# Mutating an antibody Fv against antitoxin PezA

The starting design is an antibody Fv modelled with loops from both chains against the N-terminal region of its target, antitoxin PezA from Eubacteriales.

Target: MNNRIRELRKSLHLSQTEFAREIGLKQNAISYMEKNGSTVTEQNIKAICARFHVNEDWLRSGSGNMFLEYNRRQEEFFAVFGALSPILQDYLIKTARDLLDAQLKLQSFPGEASQ

Starting design: VH: EVQLVESGGGLIQPGGSLRLSCAASGLILISYYMSWVRQAPGKGLEWVSVIFTRGDTDYADSVKGRFTISRDNSKNTLYLQMNSLRAEDTAVYYCARQGSMLDSWGQGTLVTVSS VL: DIQMTQSPSSLSASVGDRVTITCQASQDIDDSLNWYQQKPGKAPKLLIYDATDLHTGVPSRFSGSGSGTDFTFTISSLQPEDIATYYCQQTYSDPLTFGQGTRLEIK

Predicted structure:
Amino acid sequence: MNNRIRELRKSLHLSQTEFAREIGLKQNAISYMEKNGSTVTEQNIKAICARFHVNEDWLRSGSGNMFLEYNRRQEEFFAVFGALSPILQDYLIKTARDLLDAQLKLQSFPGEASQ
Amino acid sequence: EVQLVESGGGLIQPGGSLRLSCAASGLILISYYMSWVRQAPGKGLEWVSVIFTRGDTDYADSVKGRFTISRDNSKNTLYLQMNSLRAEDTAVYYCARQGSMLDSWGQGTLVTVSS
Amino acid sequence: DIQMTQSPSSLSASVGDRVTITCQASQDIDDSLNWYQQKPGKAPKLLIYDATDLHTGVPSRFSGSGSGTDFTFTISSLQPEDIATYYCQQTYSDPLTFGQGTRLEIK
Repeated sequence: MNNRIRELRKSLHLSQTEFAREIGLKQNAISYMEKNGSTVTEQNIKAICARFHVNEDWLRSGSGNMFLEYNRRQEEFFAVFGALSPILQDYLIKTARDLLDAQLKLQSFPGEASQ
Repeated sequence: EVQLVESGGGLIQPGGSLRLSCAASGLILISYYMSWVRQAPGKGLEWVSVIFTRGDTDYADSVKGRFTISRDNSKNTLYLQMNSLRAEDTAVYYCARQGSMLDSWGQGTLVTVSS
Repeated sequence: DIQMTQSPSSLSASVGDRVTITCQASQDIDDSLNWYQQKPGKAPKLLIYDATDLHTGVPSRFSGSGSGTDFTFTISSLQPEDIATYYCQQTYSDPLTFGQGTRLEIK
């Protein structure tokens, strides 16, 4: 796990200080986590995976891909949303809620197994 | 292709203020850490400030309290507000994309602080 | 703050020579070190990141080594276009400090 935390940080091109800041920690906590044989708390594993959209199985055991596929779409969405005016942000939120409602209605019908 | 274009440099008296701009194309600023790095004439490089994707900031001690990094997401433009300027602030100021490395740089804008 | 000490401050070598520049950190920074090339009147250009990894498009004659506190940048066979000032930078913690630079000249 410790080497995969280092691999993750390097793939994101972040300093230990920057990586720590993203999960509410100080640099020395990241330095400790990257040392072979150091203990990484469950809270820190969850914080890393949530913040950077990391596959937890990969972080813990090396299984699968480093990142969850949907994190790219979420990153693009937040970038676009932040660039909109407040009025257009409100409209986008409304549209997204309407789409979610429509999706939930489709999931209530026998055809929801479609891909 | 990424392009970063700095502007707003010039001659100013000590104690004065300037605002530098960095117009970005080929990247969305809110998706990256962005920094200012300066170089006094004939001298080395000095890291000045960074703005993180969430909008929090950090500064070199030499400028803390006098300089403010910011961005305008709708204009895709990075700013450096420089107040209480001193002769030692005389430098070429570069904006750059930051990660674990500074891999995209502008061409710089010259700030001269002289009586 | 982490201080970076570069050596030598200037260097003169012939085309084809092996050139070595060193950088020392004031504390252990693992491999969190970058090397930059700057030509007169131009912005710095990233050559090497994480002490050893070549940035995209950088010629293989450039290399880096080291970890902890002592780092080495090498040009295996100096070319005329390599005239520049070279900087190391630690990327371990903010502020991301630079070495003072090494000016490289061709004899």

Numbering is sequential along each chain. Binder residues are marked heavy or light, and all others belong to the target. Every structure and verdict here comes from computation, with nothing measured.

Heavy Tyr33 and Phe52 lie against the helix carrying Glu18, Arg21 and Glu22, while heavy Asp56 and Asp58 form salt bridges with Arg21. CDR-H3 meets the loop at His13. Light Asp30 and Asp31 pair with Arg6, the latter also with Lys10, and light Tyr92 reaches Gln16, Gln27 and Ser31.

## The CDR-H1 rim and the central helix

Step 1 puts tryptophan in place of heavy Ile30 and threonine in place of heavy Met101, and is predicted to be neutral. The indole finds Arg97 and Leu100, where isoleucine had no lasting partner, while the shorter threonine loses methionine's contact with His13. These effects may cancel, or both may be minor. The starting design remains the parent sequence.

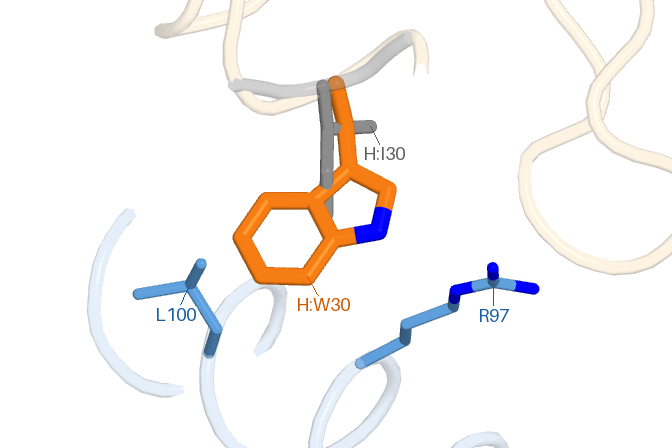
Tryptophan in place of heavy Ile30 near Arg97 and Leu100, with the old side chain gray, the new one orange and target residues blue. The close-ups each come from a single predicted structure, whose polar contacts are dashed; a bond that most other predictions lack is treated as absent in the text.

Step 2, tryptophan in place of heavy Asp56 and isoleucine in place of light Tyr92, is predicted to be strongly beneficial. Heavy position 56 trades its salt bridge for a broad ring against Arg21 and Glu22, whose long side chains offer plenty of packing surface. Light Ile92 gives up tyrosine's hydrogen bonds to Gln27 and Ser31 but makes a backbone hydrogen bond with Gln16. Closer fit may outweigh the lost polar contacts, though neither mutation can be credited alone. Both enter the parent sequence.

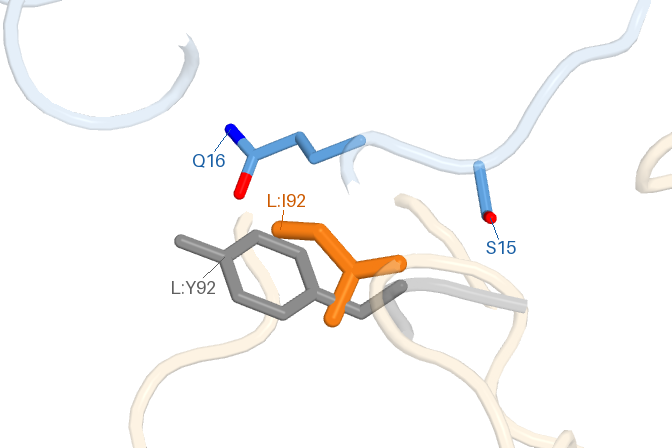
Isoleucine in place of light Tyr92, with Ser15 and Gln16.

In step 3, valine in place of heavy Ile30 makes no appreciable difference in silico. Valine picks up Ala79, apparently too peripheral a contact to matter, and isoleucine stays.

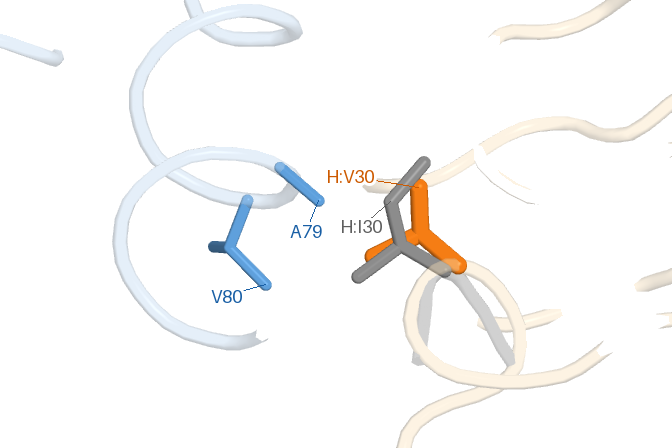
Valine in place of heavy Ile30, with Ala79 and Val80.

## CDR-L1 and the heavy-chain aromatics

Glutamate in place of light Asp30, step 4, is expected to hurt. The longer acid keeps the Arg6 salt bridge and adds hydrogen bonds to Gln16 and Ser31, but approaches the similarly charged Glu34. Heavy Ser100 also loses a hydrogen bond to His13, and light Asp94 loses hold of Ser15 and Glu18. Those costs may exceed the local gain.

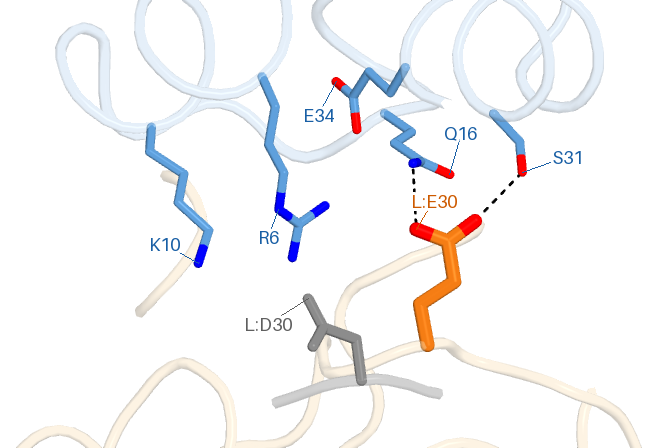
Glutamate in place of light Asp30, among Arg6, Lys10, Gln16, Ser31 and Glu34.

Step 5 combines tyrosine in place of heavy Phe52 with threonine in place of heavy Gly99, and underperforms in silico. The ring still covers Glu18 and Arg21, and threonine meets His13 where glycine only grazed Glu18. However, the binder moves, losing hydrogen bonds to His13, Ser15 and Thr17. Added bulk in CDR-H3 could be responsible, but this pair cannot establish that.

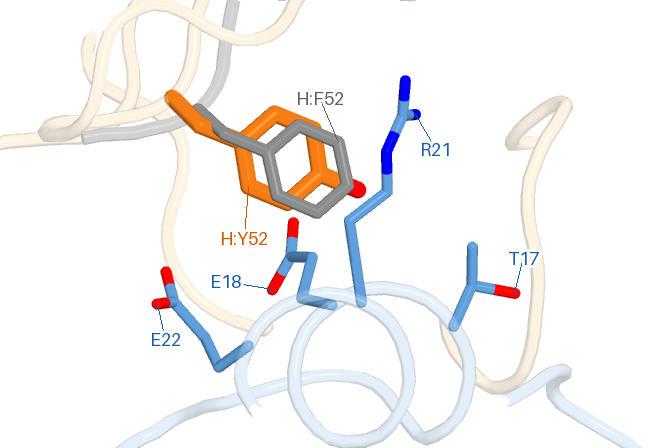
Tyrosine in place of heavy Phe52, with Thr17, Glu18, Arg21 and Glu22.

Step 6, phenylalanine in place of heavy Tyr33 and proline in place of heavy Arg54, is predicted to be severely deleterious. No reliable binding mode emerges, so only the old contacts can guide us. Both original residues hydrogen-bond to Glu22, and the arginine also pairs with its charge. Removing the hydroxyl and the cation together plausibly leaves that acid unsatisfied.

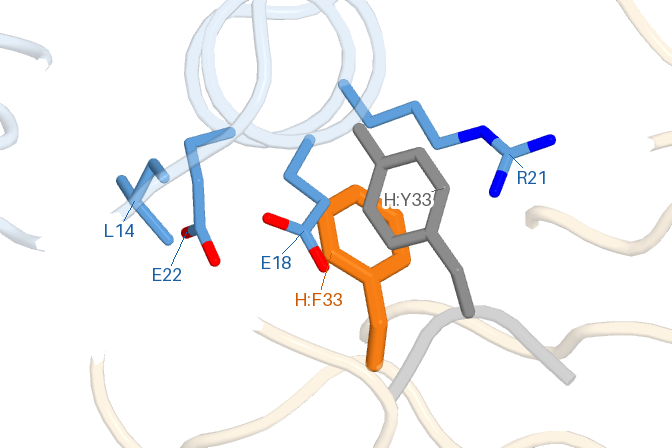
Phenylalanine in place of heavy Tyr33, with Leu14, Glu18, Arg21 and Glu22.

Step 7 places glutamate in place of heavy Phe52 and is predicted to destabilize the complex. Arg21 gains salt bridges from the new acid, heavy Asp58 and light Asp94, but the ring's cover over Glu18 disappears, along with hydrogen bonds from heavy Thr57 and Ser100. This position seems to prefer aromatic surface to charge. The parent sequence is still that of step 2.

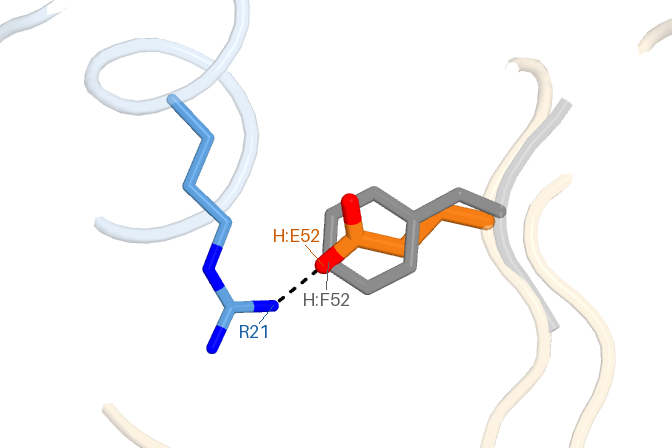
Glutamate in place of heavy Phe52, beside Arg21.

## The Lys10 patch and the Arg21 face

Step 8 pairs glutamate in place of light Asp30 with lysine in place of light Asp53, and outperforms the parent sequence in silico. The binder resettles, with light Glu30 hydrogen-bonding to Gln16 and Ser31 instead of bridging to Arg6, and light Ile92 engaging Thr17 and Gln27. Since the glutamate alone hurt in step 4, the lysine appears to make the difference in this combination. Its contacts do not explain why: it sits near the like charge of Lys10, where aspartate had no consistent partner. Both mutations are carried forward.

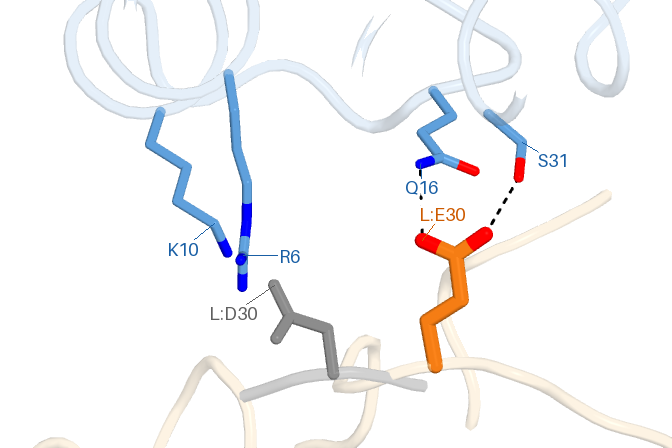
Glutamate in place of light Asp30, with Arg6, Lys10, Gln16 and Ser31.

With histidine in place of heavy Tyr33 and arginine in place of light Asp50, step 9 is expected to hurt badly. The variant cannot be placed on the target with confidence. Histidine may fall short of tyrosine's reach across Leu14 and Glu18 to Glei22, while arginine puts a positive charge where aspartate paired with Lys10. Either could be damaging.

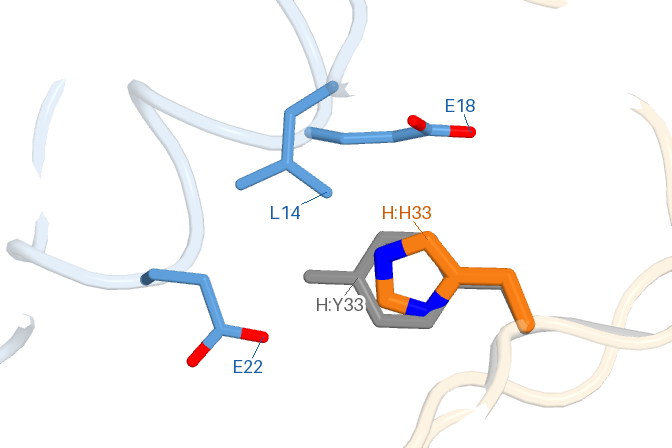
Histidine in place of heavy Tyr33, laid onto the parent's pose beside Leu14, Glu18 and Glu22.

Step 10, proline in place of heavy Thr53 and tyrosine in place of heavy Asp58, underperforms by a wide margin in silico. Tyrosine still touches Arg21 but cannot supply the salt bridge. Proline, like threonine, makes only glancing contact, yet could distort CDR-H2. Either lost charge pairing or backbone strain might account for the result.

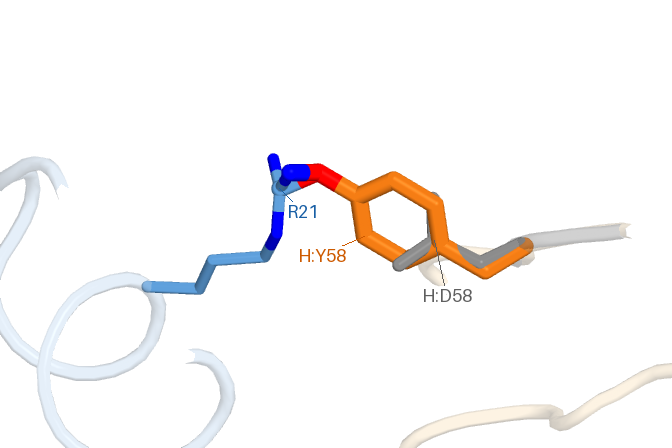
Tyrosine in place of heavy Asp58, beside Arg21.

Asparagine in place of light Asp50 and isoleucine in place of light Thr91 make up step 11, which is predicted to destabilize the complex greatly. The neutral amide loses the Lys10 salt bridge, and light position 91 still only brushes Ser15. The binder slides, gaining hydrogen bonds through CDR-L3 but breaking those of light Glu30 and the light Asp31 bridge to Arg6. Together with step 9, this suggests keeping an acid opposite Lys10.

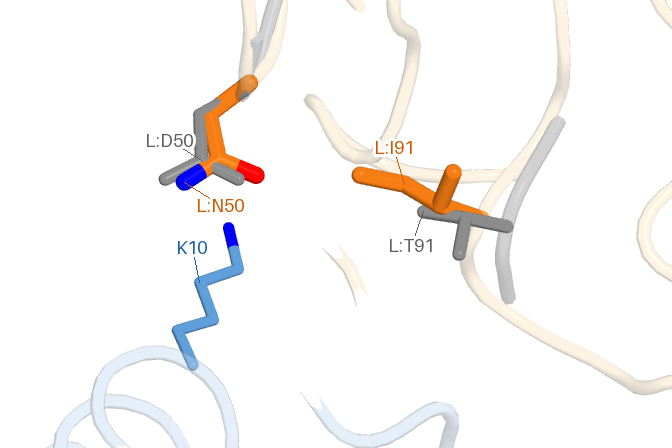
Asparagine in place of light Asp50 and isoleucine in place of light Thr91, with Lys10.

Step 12 restores aspartate in place of heavy Trp56 and tyrosine in place of light Ile92, and is predicted to be highly deleterious. The Arg21 salt bridge returns at the expense of ring packing. Tyrosine hydrogen-bonds to Ser31, while light Glu30 loses that partner and the backbone bond from light position 92 to Thr17 goes. This reversal supports the step 2 pair, again without separating its members.

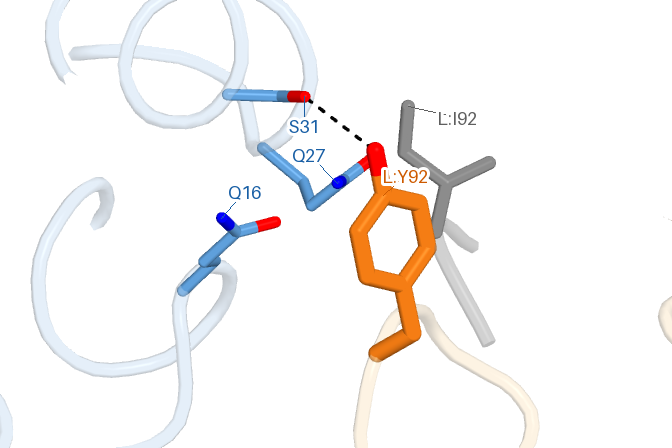
Tyrosine in place of light Ile92, with Gln16, Gln27 and Ser31.

## The His13 loop and the flanking contacts

In step 13, aspartate in place of heavy Ser100 is expected to hurt. It keeps the backbone bond to His13 and adds further contact there, but loses Leu14. The binder also repositions, and light Glu30 releases Gln16 and Ser31. The small, neutral serine probably fits this loop with less disturbance.

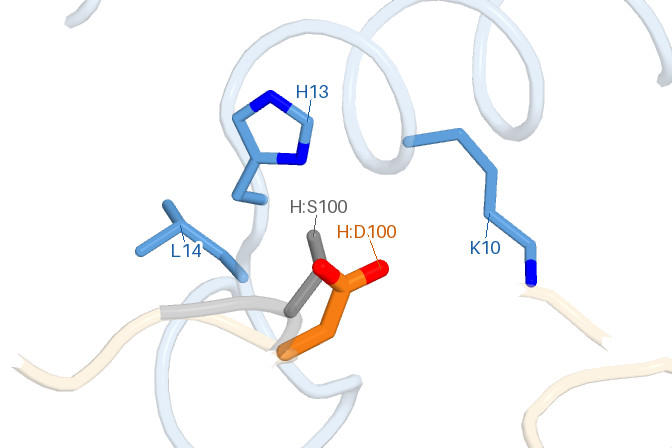
Aspartate in place of heavy Ser100, with Lys10, His13 and Leu14.

Step 14 uses leucine in place of heavy Arg54 and serine in place of light Lys53, and falls far behind the parent sequence in silico. Both mutations remove a like-charge neighbour, from Arg51 and Lys10 respectively. But leucine forfeits the Glu22 salt bridge for faint contacts with Arg51, Leu104 and Gln107, and serine finds no partner. The bridge may be worth more than the repulsion costs, although losing the lysine could also contribute.

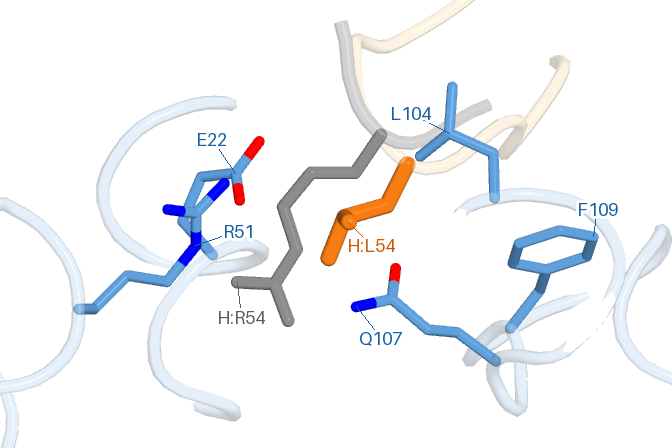
Leucine in place of heavy Arg54, with Glu22, Arg51, Leu104, Gln107 and Phe109.

Tyrosine in place of light Glu30 and threonine in place of light Ile92, step 15, are together predicted to be strongly deleterious. Tyrosine rests against Arg6 without glutamate's hydrogen bonds to Gln16 and Ser31. Threonine exchanges the Thr17 and Gln27 contacts for Gln16. As the binder moves, light Asp31 loses its Arg6 bridge, so weaker polar anchoring of CDR-L1 is a plausible cause.

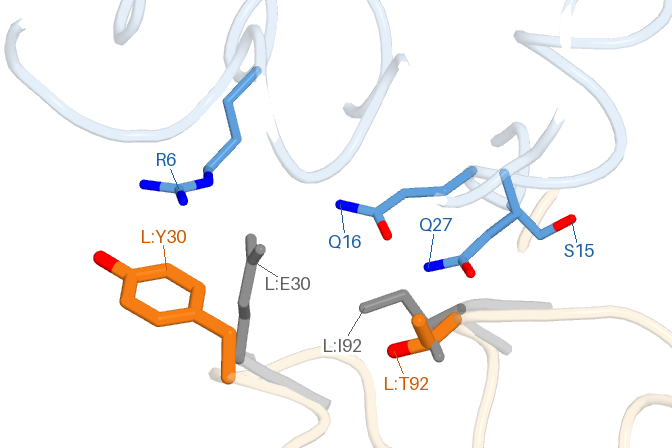
Threonine in place of light Ile92 and tyrosine in place of light Glu30, with Arg6, Ser15, Gln16 and Gln27.

Step 16, tyrosine in place of heavy Phe52 on its own, is predicted to be beneficial. Both rings lie against Glu18 and Arg21, so the contacts do not explain the gain, though a hydroxyl may suit these charged surroundings. The step 5 loss may therefore have come from heavy Thr99 or from the different background. Tyrosine joins the parent sequence.

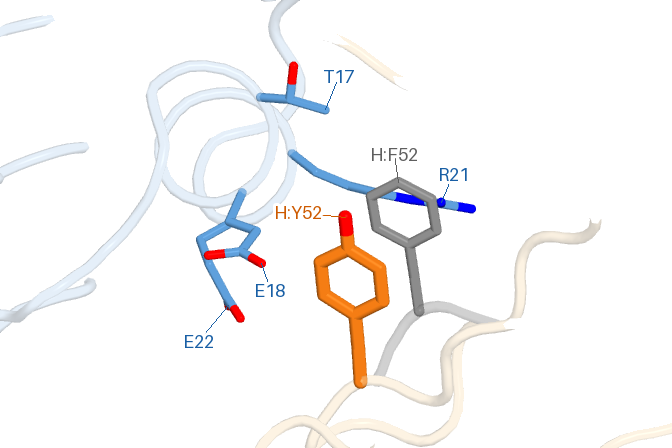
Tyrosine in place of heavy Phe52, beside Thr17, Glu18, Arg21 and Glu22.

Step 17 has phenylalanine in place of heavy Ile28 and is predicted to be neutral. Isoleucine only skims Glu76, whereas the ring reaches Ile93 and Arg97. As at heavy position 30, new contact outside the main site seems to add little, and the mutation is dropped.

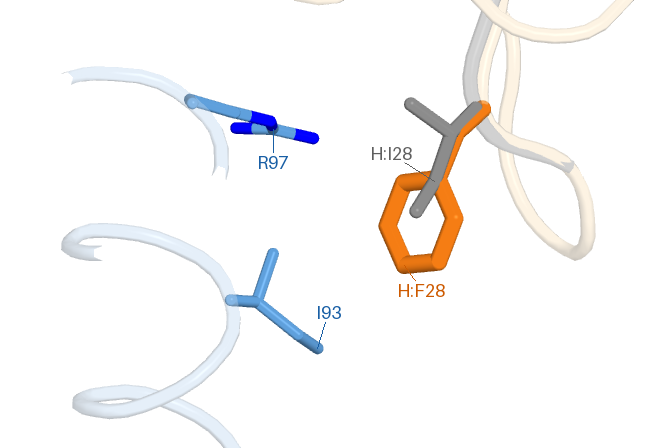
Phenylalanine in place of heavy Ile28, with Ile93 and Arg97.

## The resulting complex

The best design overall comes from step 16 and carries heavy Tyr52 and Trp56 with light Glu30, Lys53 and Ile92. It far outperforms the start in silico, although its predicted interface is only moderately confident.

Final design: VH: EVQLVESGGGLIQPGGSLRLSCAASGLILISYYMSWVRQAPGKGLEWVSVIYTRGWTDYADSVKGRFTISRDNSKNTLYLQMNSLRAEDTAVYYCARQGSMLDSWGQGTLVTVSS VL: DIQMTQSPSSLSASVGDRVTITCQASQDIEDSLNWYQQKPGKAPKLLIYDATKLHTGVPSRFSGSGSGTDFTFTISSLQPEDIATYYCQQTISDPLTFGQGTRLEIK

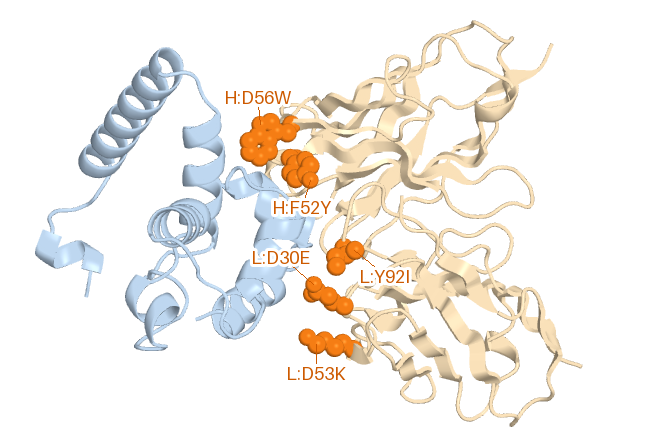
The whole final complex, with the target pale blue, the binder pale orange and side chains that differ from the start as orange spheres.

## What this target wants

The predictions favor aromatic cover over Glu18, Arg21 and Glu22, supplied by heavy Tyr33, Tyr52 and Trp56. Around it they favor complementary charges: heavy Arg54 for Glu22, heavy Asp58 for Arg21, and light Asp31 and Asp50 for the Arg6 and Lys10 patch. Much of this evidence comes from paired mutations, so individual contributions remain uncertain.

Small heavy Ser100 suits the His13 loop, and aliphatic light Ile92, introduced with heavy Trp56, fits beside Gln16, Thr17 and Gln27. Light Glu30, which reaches Arg6, Gln16 and Ser31 in the final model, is favored only alongside light Lys53.

The predictions argue against trading the central aromatics for acids, stripping Glu22 or Lys10 of their partners, and probably putting proline in CDR-H2. Extra hydrophobic contact along the CDR-H1 rim brings no predicted gain.